# Minibinder mutants against intracellular protease 1

Target, intracellular protease 1: MKVLFLSADGFEDVELIYPLHRIKEEGHEVYIASFERGRITGKHGYSVEVQLSFDEVDPDEFDALVLPGGKAPEIVRLNEKAIEITRKMFEAGKPVASICHGPQILISAGVLRGRKGTSTITIRDDVRNAGAEWVNEEVVVDGNWVSSRHPGDLHAWMREFVKLLR

Starting binder: RERLTLEDAFEVLELVLASNAMDYSPEFLRRFRAEYEAALERAAAESPDGIILIDEDDVEDALREAAAR

The predicted pose of the binder on its target:
């Protein structure tokens, strides 16, 4: 499968880097999209290579989506193309993994009405106001949506998400 | 600042500890957790309605200050 990550500078380092390699271990191709090709740097100083700008992404070419947290979702959610990619892939029923602040992008895409998931507690009200049931669990699986709260949940998050890639 | 129950304040603490787990020794983080939890419990007990006023930045600032000692 081809798995797409949407992120930017300020990402939570392990929330991007851990799933990146965990998904490659399962034999999938991984791609990071951001505002432009090049490198982005996490809030703890790790840098990763970006293969695609948001404008270069055709969502139909990707099988699944990963939305890491940190500060990056606050700026990614302002990009119309990133939101369109997210909405199209989520509405198509493709697997979507979000963690921590990652659901900010889903909220802007307007796809959470009637859904069930989790996030960092600091956006709990935002998830609820977007129409989702928010629960405090290390992982929530709701159809195509797999969500977790913070780096302490990484193991549960990827355990469940990779099941949807099979 | 957020108006938090003690339970929710513990969850903000867990978020900050999880985000910084790679930057500090496990022993330091264990000690910080114990001290900060005790402080949260005192704050909740001293509050008339049991509400604590903190946010993620308050916890991160406290963590950085404790590490500088």

All structures and binding outcomes here are predictions from modelled interfaces, not measurements.

## Glu11Phe and Glu60Lys

Binder Glu11 rests on target Ile121 and hydrogen-bonds to Asn136, while Glu60 grazes target Lys43. Swap in Glu11Phe and Glu60Lys and the predicted binding ends up far weaker. No reliable complex emerges, though Lys60 may repel the target's lysine. The start remains the running best.

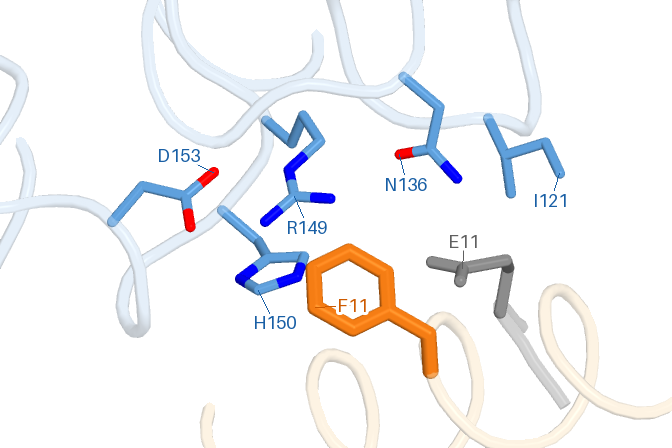
Glu11Phe overlaid on the earlier pose, with the old side chain gray, the new one orange, and target residues including Ile121 and Asn136 blue. Here and below, any dashes link polar atoms that lie close in one sampled model; only those that persist from model to model count as bonds in the text.

## Leu4Phe and Asp23Gln

Leu4, on the binder's strand, has no lasting contact; Asp23, in helix 1, hydrogen-bonds to target His44. This mutant's predicted affinity seems higher than that of the running best. Phe4 brushes target Ile121 and Arg124, Gln23 lies against target His44, and binder Glu56 gains a hydrogen bond to target His101. The binder may sit better overall, and both mutations carry forward.

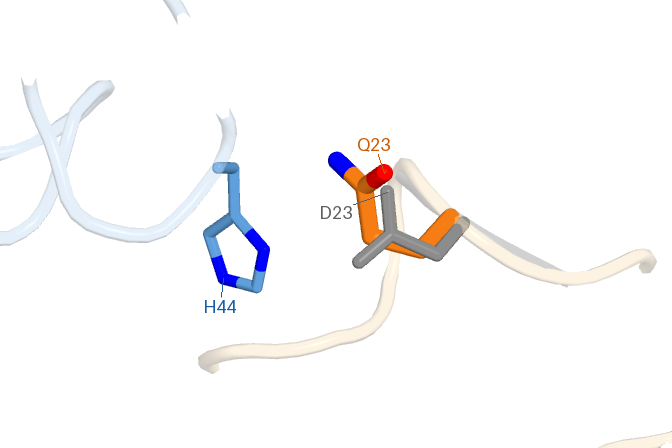
Asp23Gln beside target His44.

## Glu14Lys and Glu56Phe

Binder Glu14 skims target His150; Glu56, in helix 3, hydrogen-bonds to target His101 and Thr122. Set against the running best, the mutant is predicted to bind far more weakly. Its placement is uncertain, but phenylalanine cannot make those hydrogen bonds, a likely cost.

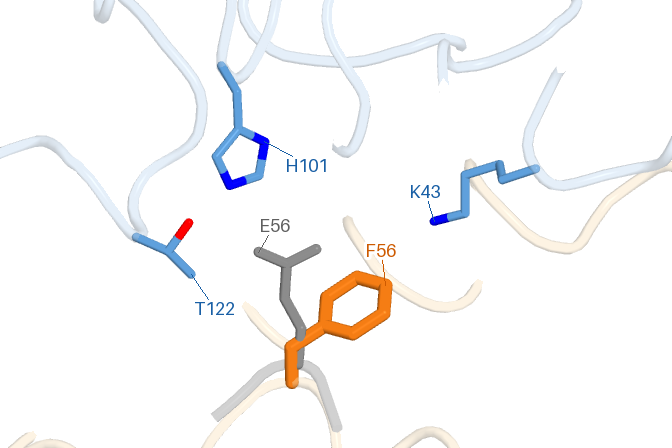
Glu56Phe with target Lys43, His101 and Thr122.

## Ser19Asp and Gln23His

Binder Ser19 hydrogen-bonds to target Glu12, Lys43 and His44, and Gln23 leans on that histidine. Once Ser19Asp and Gln23His are introduced, modelled binding becomes far weaker. No dependable pose results; Asp19 plausibly brings a negative charge too near target Glu12.

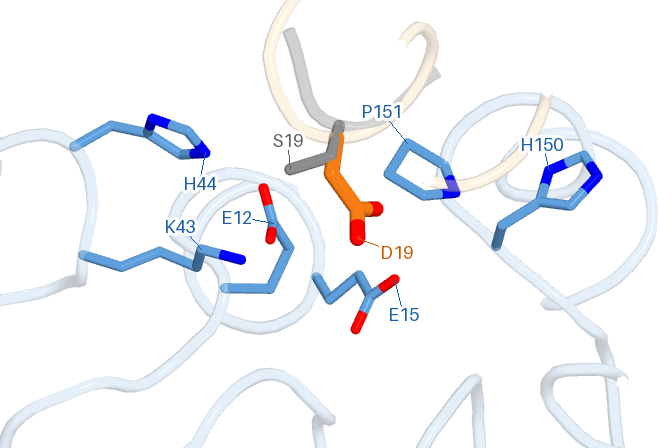
Ser19Asp with target Glu12, Glu15, Lys43 and His44.

## Glu11Leu and Leu15Gly

In binder helix 1, Glu11 contacts target Ile121, and Leu15 contacts target Thr120 and His150. Swap in Glu11Leu and Leu15Gly and the design ends up a stronger predicted binder. Leu11 meets target Ile121 and Asn136, while Gly15 hardly reaches target His150. Binder Val12, Glu14 and Glu56 gain contacts with target Ile121, His150 and Thr120, respectively. Leucine may suit the nonpolar isoleucine, and glycine may let the helix settle closer. Both are kept.

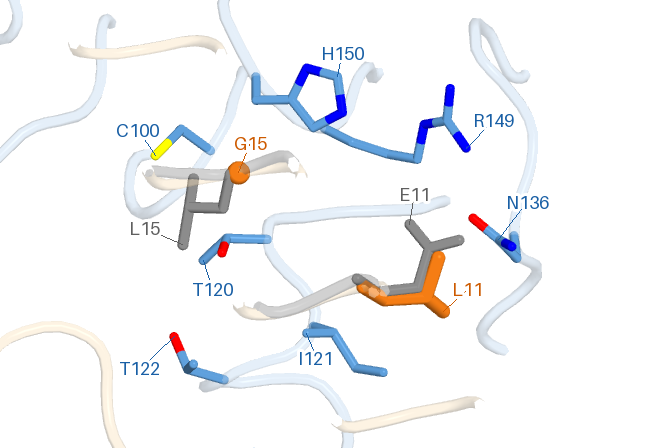
Glu11Leu and Leu15Gly with target Thr120, Ile121, Asn136 and His150.

## Val12Leu and Glu14Leu

Binder Val12 sits against target Ile121 and Thr122, and Glu14 hydrogen-bonds to target His150. Compared with the running best, the mutant's computed affinity appears far lower. Its binding mode is unresolved. Leu12 may crowd a close fit, and Leu14 cannot keep the hydrogen bond.

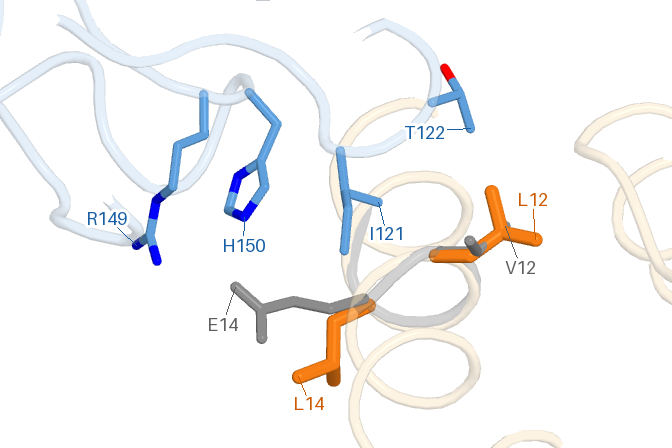
Val12Leu and Glu14Leu overlaid on the earlier pose, with target Ile121, Thr122 and His150.

## Glu2Gln and Ala18Tyr

Binder Glu2 has no stable partner, and Ala18 touches target His150 and Pro151. This mutant, set against the running best, is a stronger predicted binder. Gln2 hydrogen-bonds to the backbone of target Thr122, which binder Phe4 now also contacts, and Tyr18 extends its packing to target Gly152. These gains apparently outweigh some lost packing at binder Leu11, Val12 and Glu14. Both mutations carry forward.

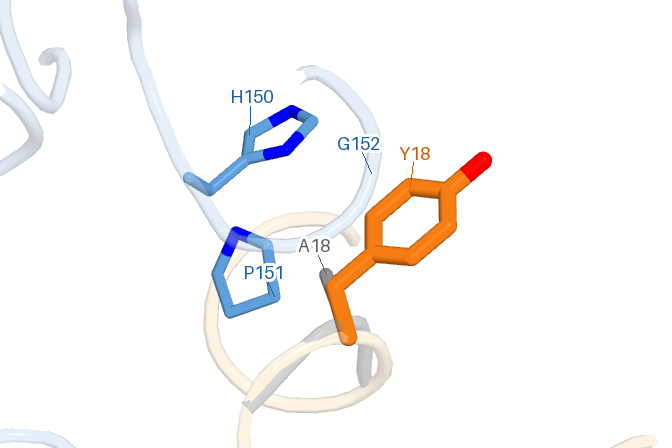
Ala18Tyr with target His150, Pro151 and Gly152.

## Ser19Tyr and Gln23Asp

Binder Ser19 bonds to target Glu12, Lys43 and His44, with Gln23 against the histidine. Once Ser19Tyr and Gln23Asp are introduced, predicted binding becomes weaker. Tyr19 packs widely and bonds to target Thr120, and Asp23 bonds to target His44. That probably fails to repay the loss of serine's side-chain bonds and of the links from binder Glu56 and Asp57 to target His101 and Lys71.

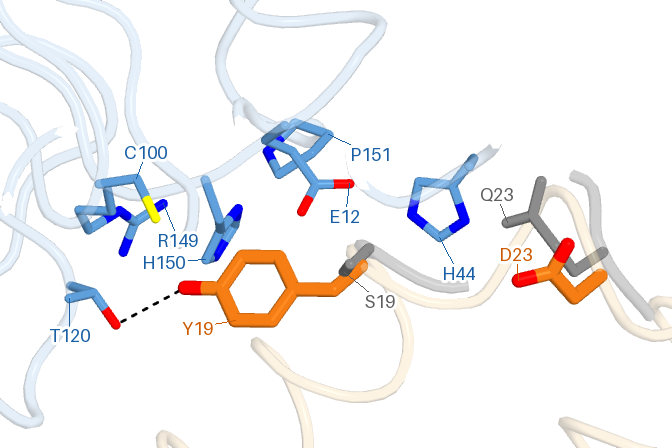
Ser19Tyr and Gln23Asp with target Glu12, His44, Cys100 and Thr120.

## Phe4Ser and Gly15Gln

Binder Phe4 covers target Ile121 and Thr122; Gly15 only grazes target His150. Swap in Phe4Ser and Gly15Gln and modelled binding ends up far weaker. Gln15 reaches the histidine, but Ser4 loses contact, binder Asp8 leaves target Ile121, and Glu56 loses its bond to target Thr120. The missing ring and the added bulk may both disturb the fit.

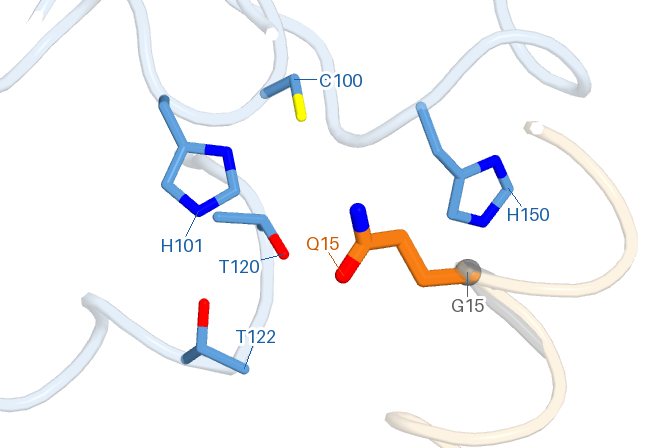
Gly15Gln with target Thr120, Thr122 and His150.

## Phe4Leu and Glu56Gln

Binder Phe4 lies on target Ile121 and Thr122, while Glu56 hydrogen-bonds to target His101, Thr120 and Thr122. The mutant's predicted affinity seems lower than that of the running best. Leu4 holds no lasting contact, and Gln56 makes only faint ones. Reach may matter at the first position, and charge at the second.

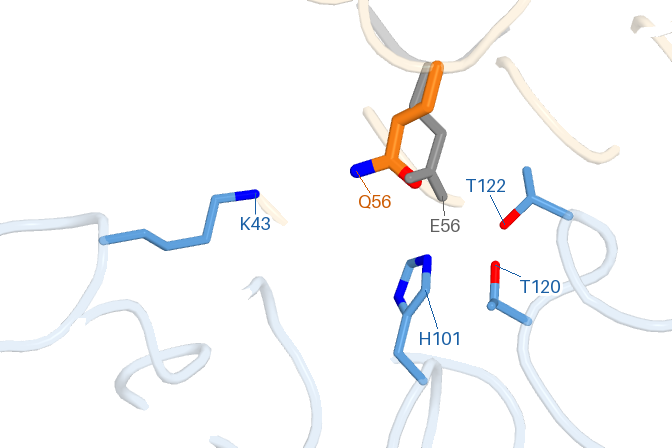
Glu56Gln with target Lys43, His101, Thr120 and Thr122.

## Leu11Tyr and Gln23His

Binder Leu11 rests on target Ile121, and Gln23 on target His44. Set against the running best, the mutant is a weaker binder in the model. Tyr11 adds contact with target Asn136, and His23 hydrogen-bonds to target His44. However, binder Ser19 and Glu56 lose their bonds to target Lys43 and His101, possibly the costlier side of the trade.

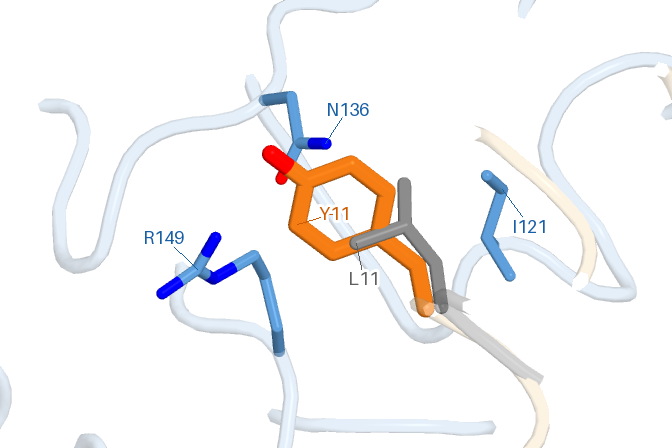
Leu11Tyr with target Ile121, Asn136 and Arg149.

## Val12Ala and Tyr18Phe

Binder Val12 contacts target Thr122, and Tyr18 spans target His150, Pro151 and Gly152. Once both are trimmed, predicted binding becomes weaker. Ala12 scarcely reaches the target, suggesting lost packing. Phe18 keeps the same partners, so the contacts show no role for the hydroxyl.

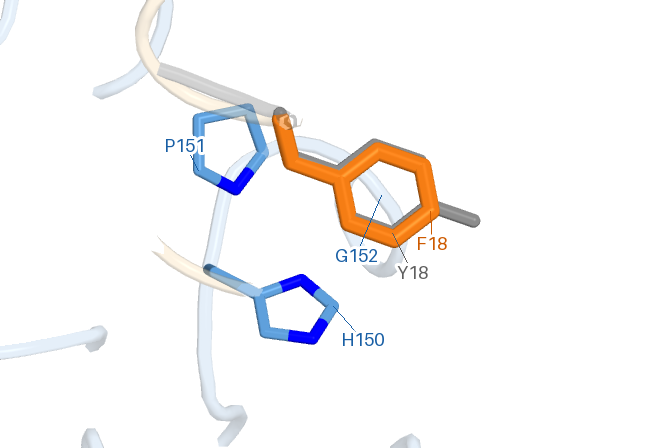
Tyr18Phe with target His150, Pro151 and Gly152.

## Gln2Ser and Glu56Arg

Binder Gln2 bonds to the backbone of target Thr122, and Glu56 to target His101, Thr120 and Thr122. Swap in Gln2Ser and Glu56Arg and computed binding ends up far weaker. Ser2 loses contact, and Arg56 packs without those hydrogen bonds, close to target Lys43, which likely repels it.

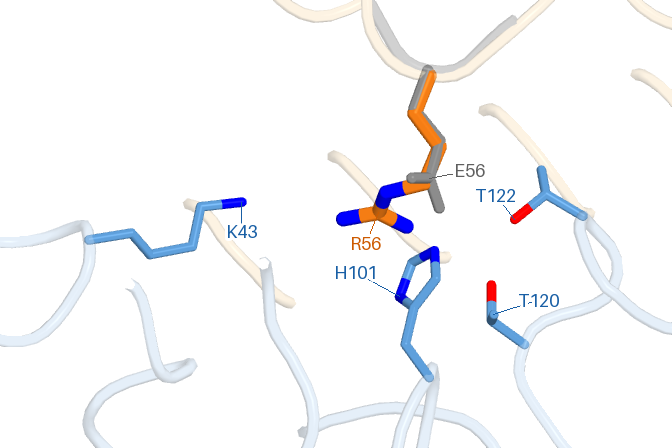
Glu56Arg with target Lys43, His101 and Thr122.

## Ser19Asn and Glu60Gln

Binder Ser19 bonds to target Glu12, Lys43 and His44, and Glu60 forms a salt bridge with that lysine. Compared with the running best, predicted affinity appears far lower. Asn19 touches target Glu12 but keeps only the backbone hydrogen bond to His44, and Gln60 disengages. Both thus release target Lys43, a plausible cause.

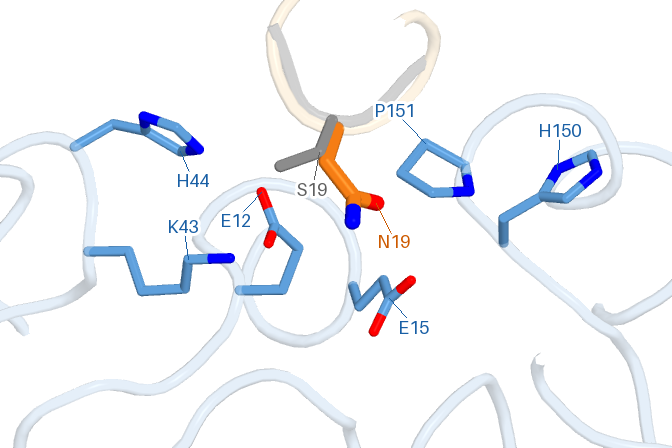
Ser19Asn with target Glu12, Lys43 and His44.

## Gln2Arg and Gln23Phe

Binder Gln2 lies against target Thr122 and bonds to its backbone; Gln23 contacts target His44. This mutant, set against the running best, is a weaker predicted binder. Arg2 keeps the bond and adds a salt bridge to target Asp126, while Phe23 stays on the histidine. Lost packing, of binder position 2 on target Thr122 and of Phe4 on target Ile121, may outweigh the bridge.

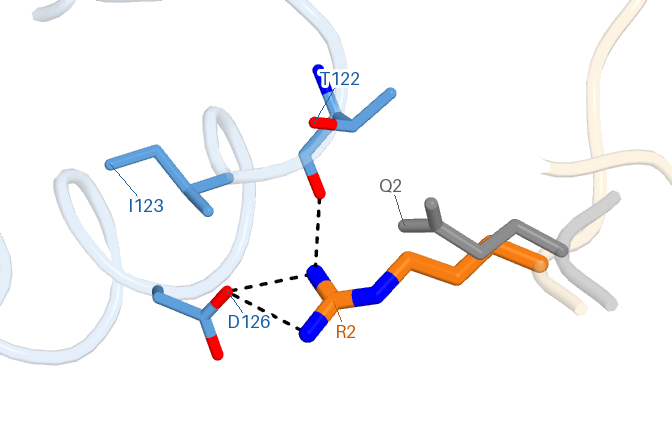
Gln2Arg with target Thr122, Ile123 and Asp126.

## Asp8Met and Tyr18Leu

Binder Asp8 touches target Ile121 and pairs with Arg124, while Tyr18 covers target His150 through Gly152. Once Asp8Met and Tyr18Leu are introduced, expected binding becomes far weaker. No trustworthy complex emerges; losing the salt bridge, the flat ring or both could be responsible.

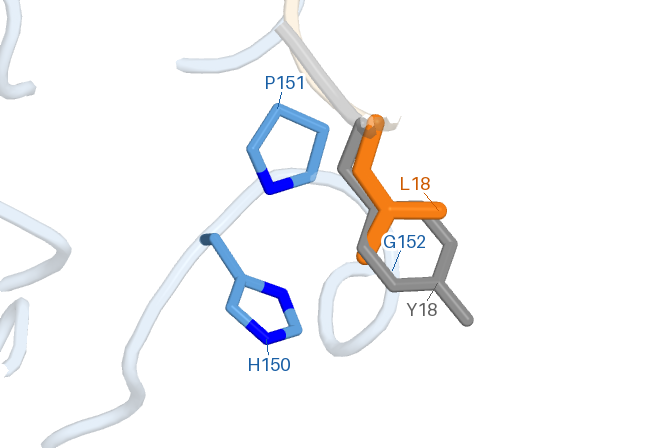
Tyr18Leu with target His150, Pro151 and Gly152.

## Glu14Thr and Glu56Asn

Binder Glu14 brushes target His150, and Glu56 bonds to target His101, Thr120 and Thr122. Swap in Glu14Thr and Glu56Asn and predicted binding ends up far weaker. The pose is uncertain, but a shorter, neutral Asn56 probably cannot sustain that network.

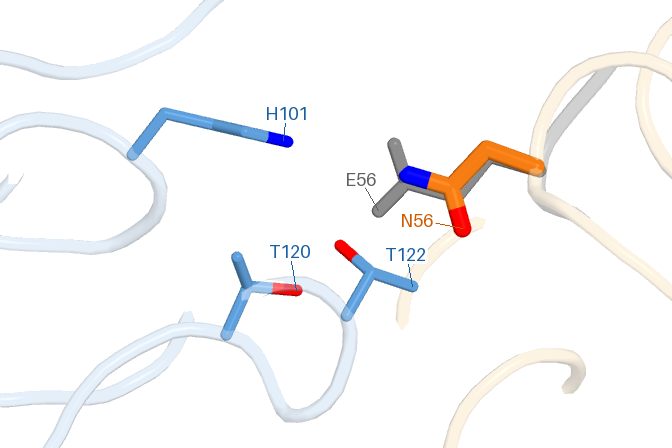
Glu56Asn overlaid on the earlier pose, with target His101, Thr120 and Thr122.

## Asp8Ile and Ser19Arg

Binder Asp8 pairs with target Arg124, and Ser19 bonds to target Glu12, Lys43 and His44. The mutant's modelled affinity seems far lower than that of the running best. It cannot be placed reliably. Ile8 cannot form a salt bridge, and Arg19 is probably too large for serine's site.

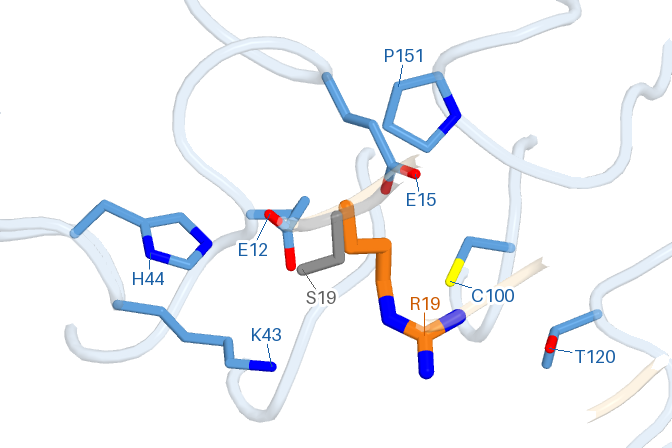
Ser19Arg with target Glu12, Lys43 and His44.

## The best design and what the target favors

The overall best carries Glu2Gln, Leu4Phe, Glu11Leu, Leu15Gly, Ala18Tyr and Asp23Gln. It is predicted to bind far better than the start, with a confidently modelled interface.

Final binder: RQRFTLEDAFLVLEGVLYSNAMQYSPEFLRRFRAEYEAALERAAAESPDGIILIDEDDVEDALREAAAR

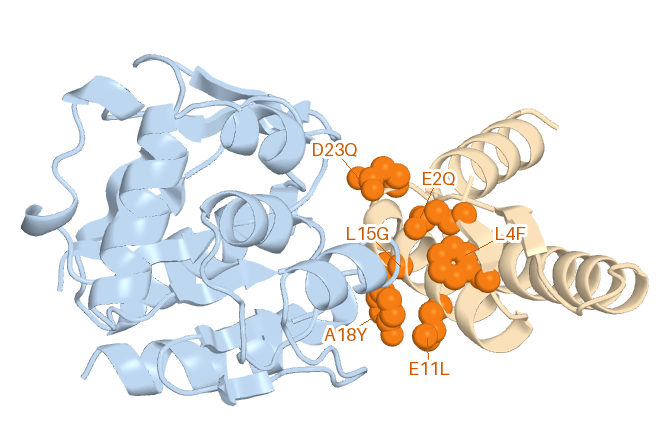
The final complex, with the target pale blue, the binder pale orange and side chains that differ from the start as orange spheres.

Because the mutations come in pairs, preferences at single positions are inferences. The predictions favor a polar core: a small Ser19 bonding to target Glu12, Lys43 and His44, and a long, acidic Glu56 bonding to target His101, Thr120 and Thr122. Around it, binder Asp8, Asp57 and Glu60 pair with target Arg124, Lys71 and Lys43, respectively.

Over target Ile121 and Thr122, they favor aromatic Phe4, aliphatic Leu11 and Val12, and a hydrogen-bonding Gln2. Binder Tyr18 suits target His150 through Gly152, Gln23 suits target His44, and Gly15 seems to leave room for a close approach.

The predictions disfavor designs that enlarge binder position 19, replace the acids at 8, 14, 56 or 60, put an aromatic ring at 11, or resize Val12. Added contacts do not appear to pay when they cost the hydrogen bonds of Ser19 and Glu56.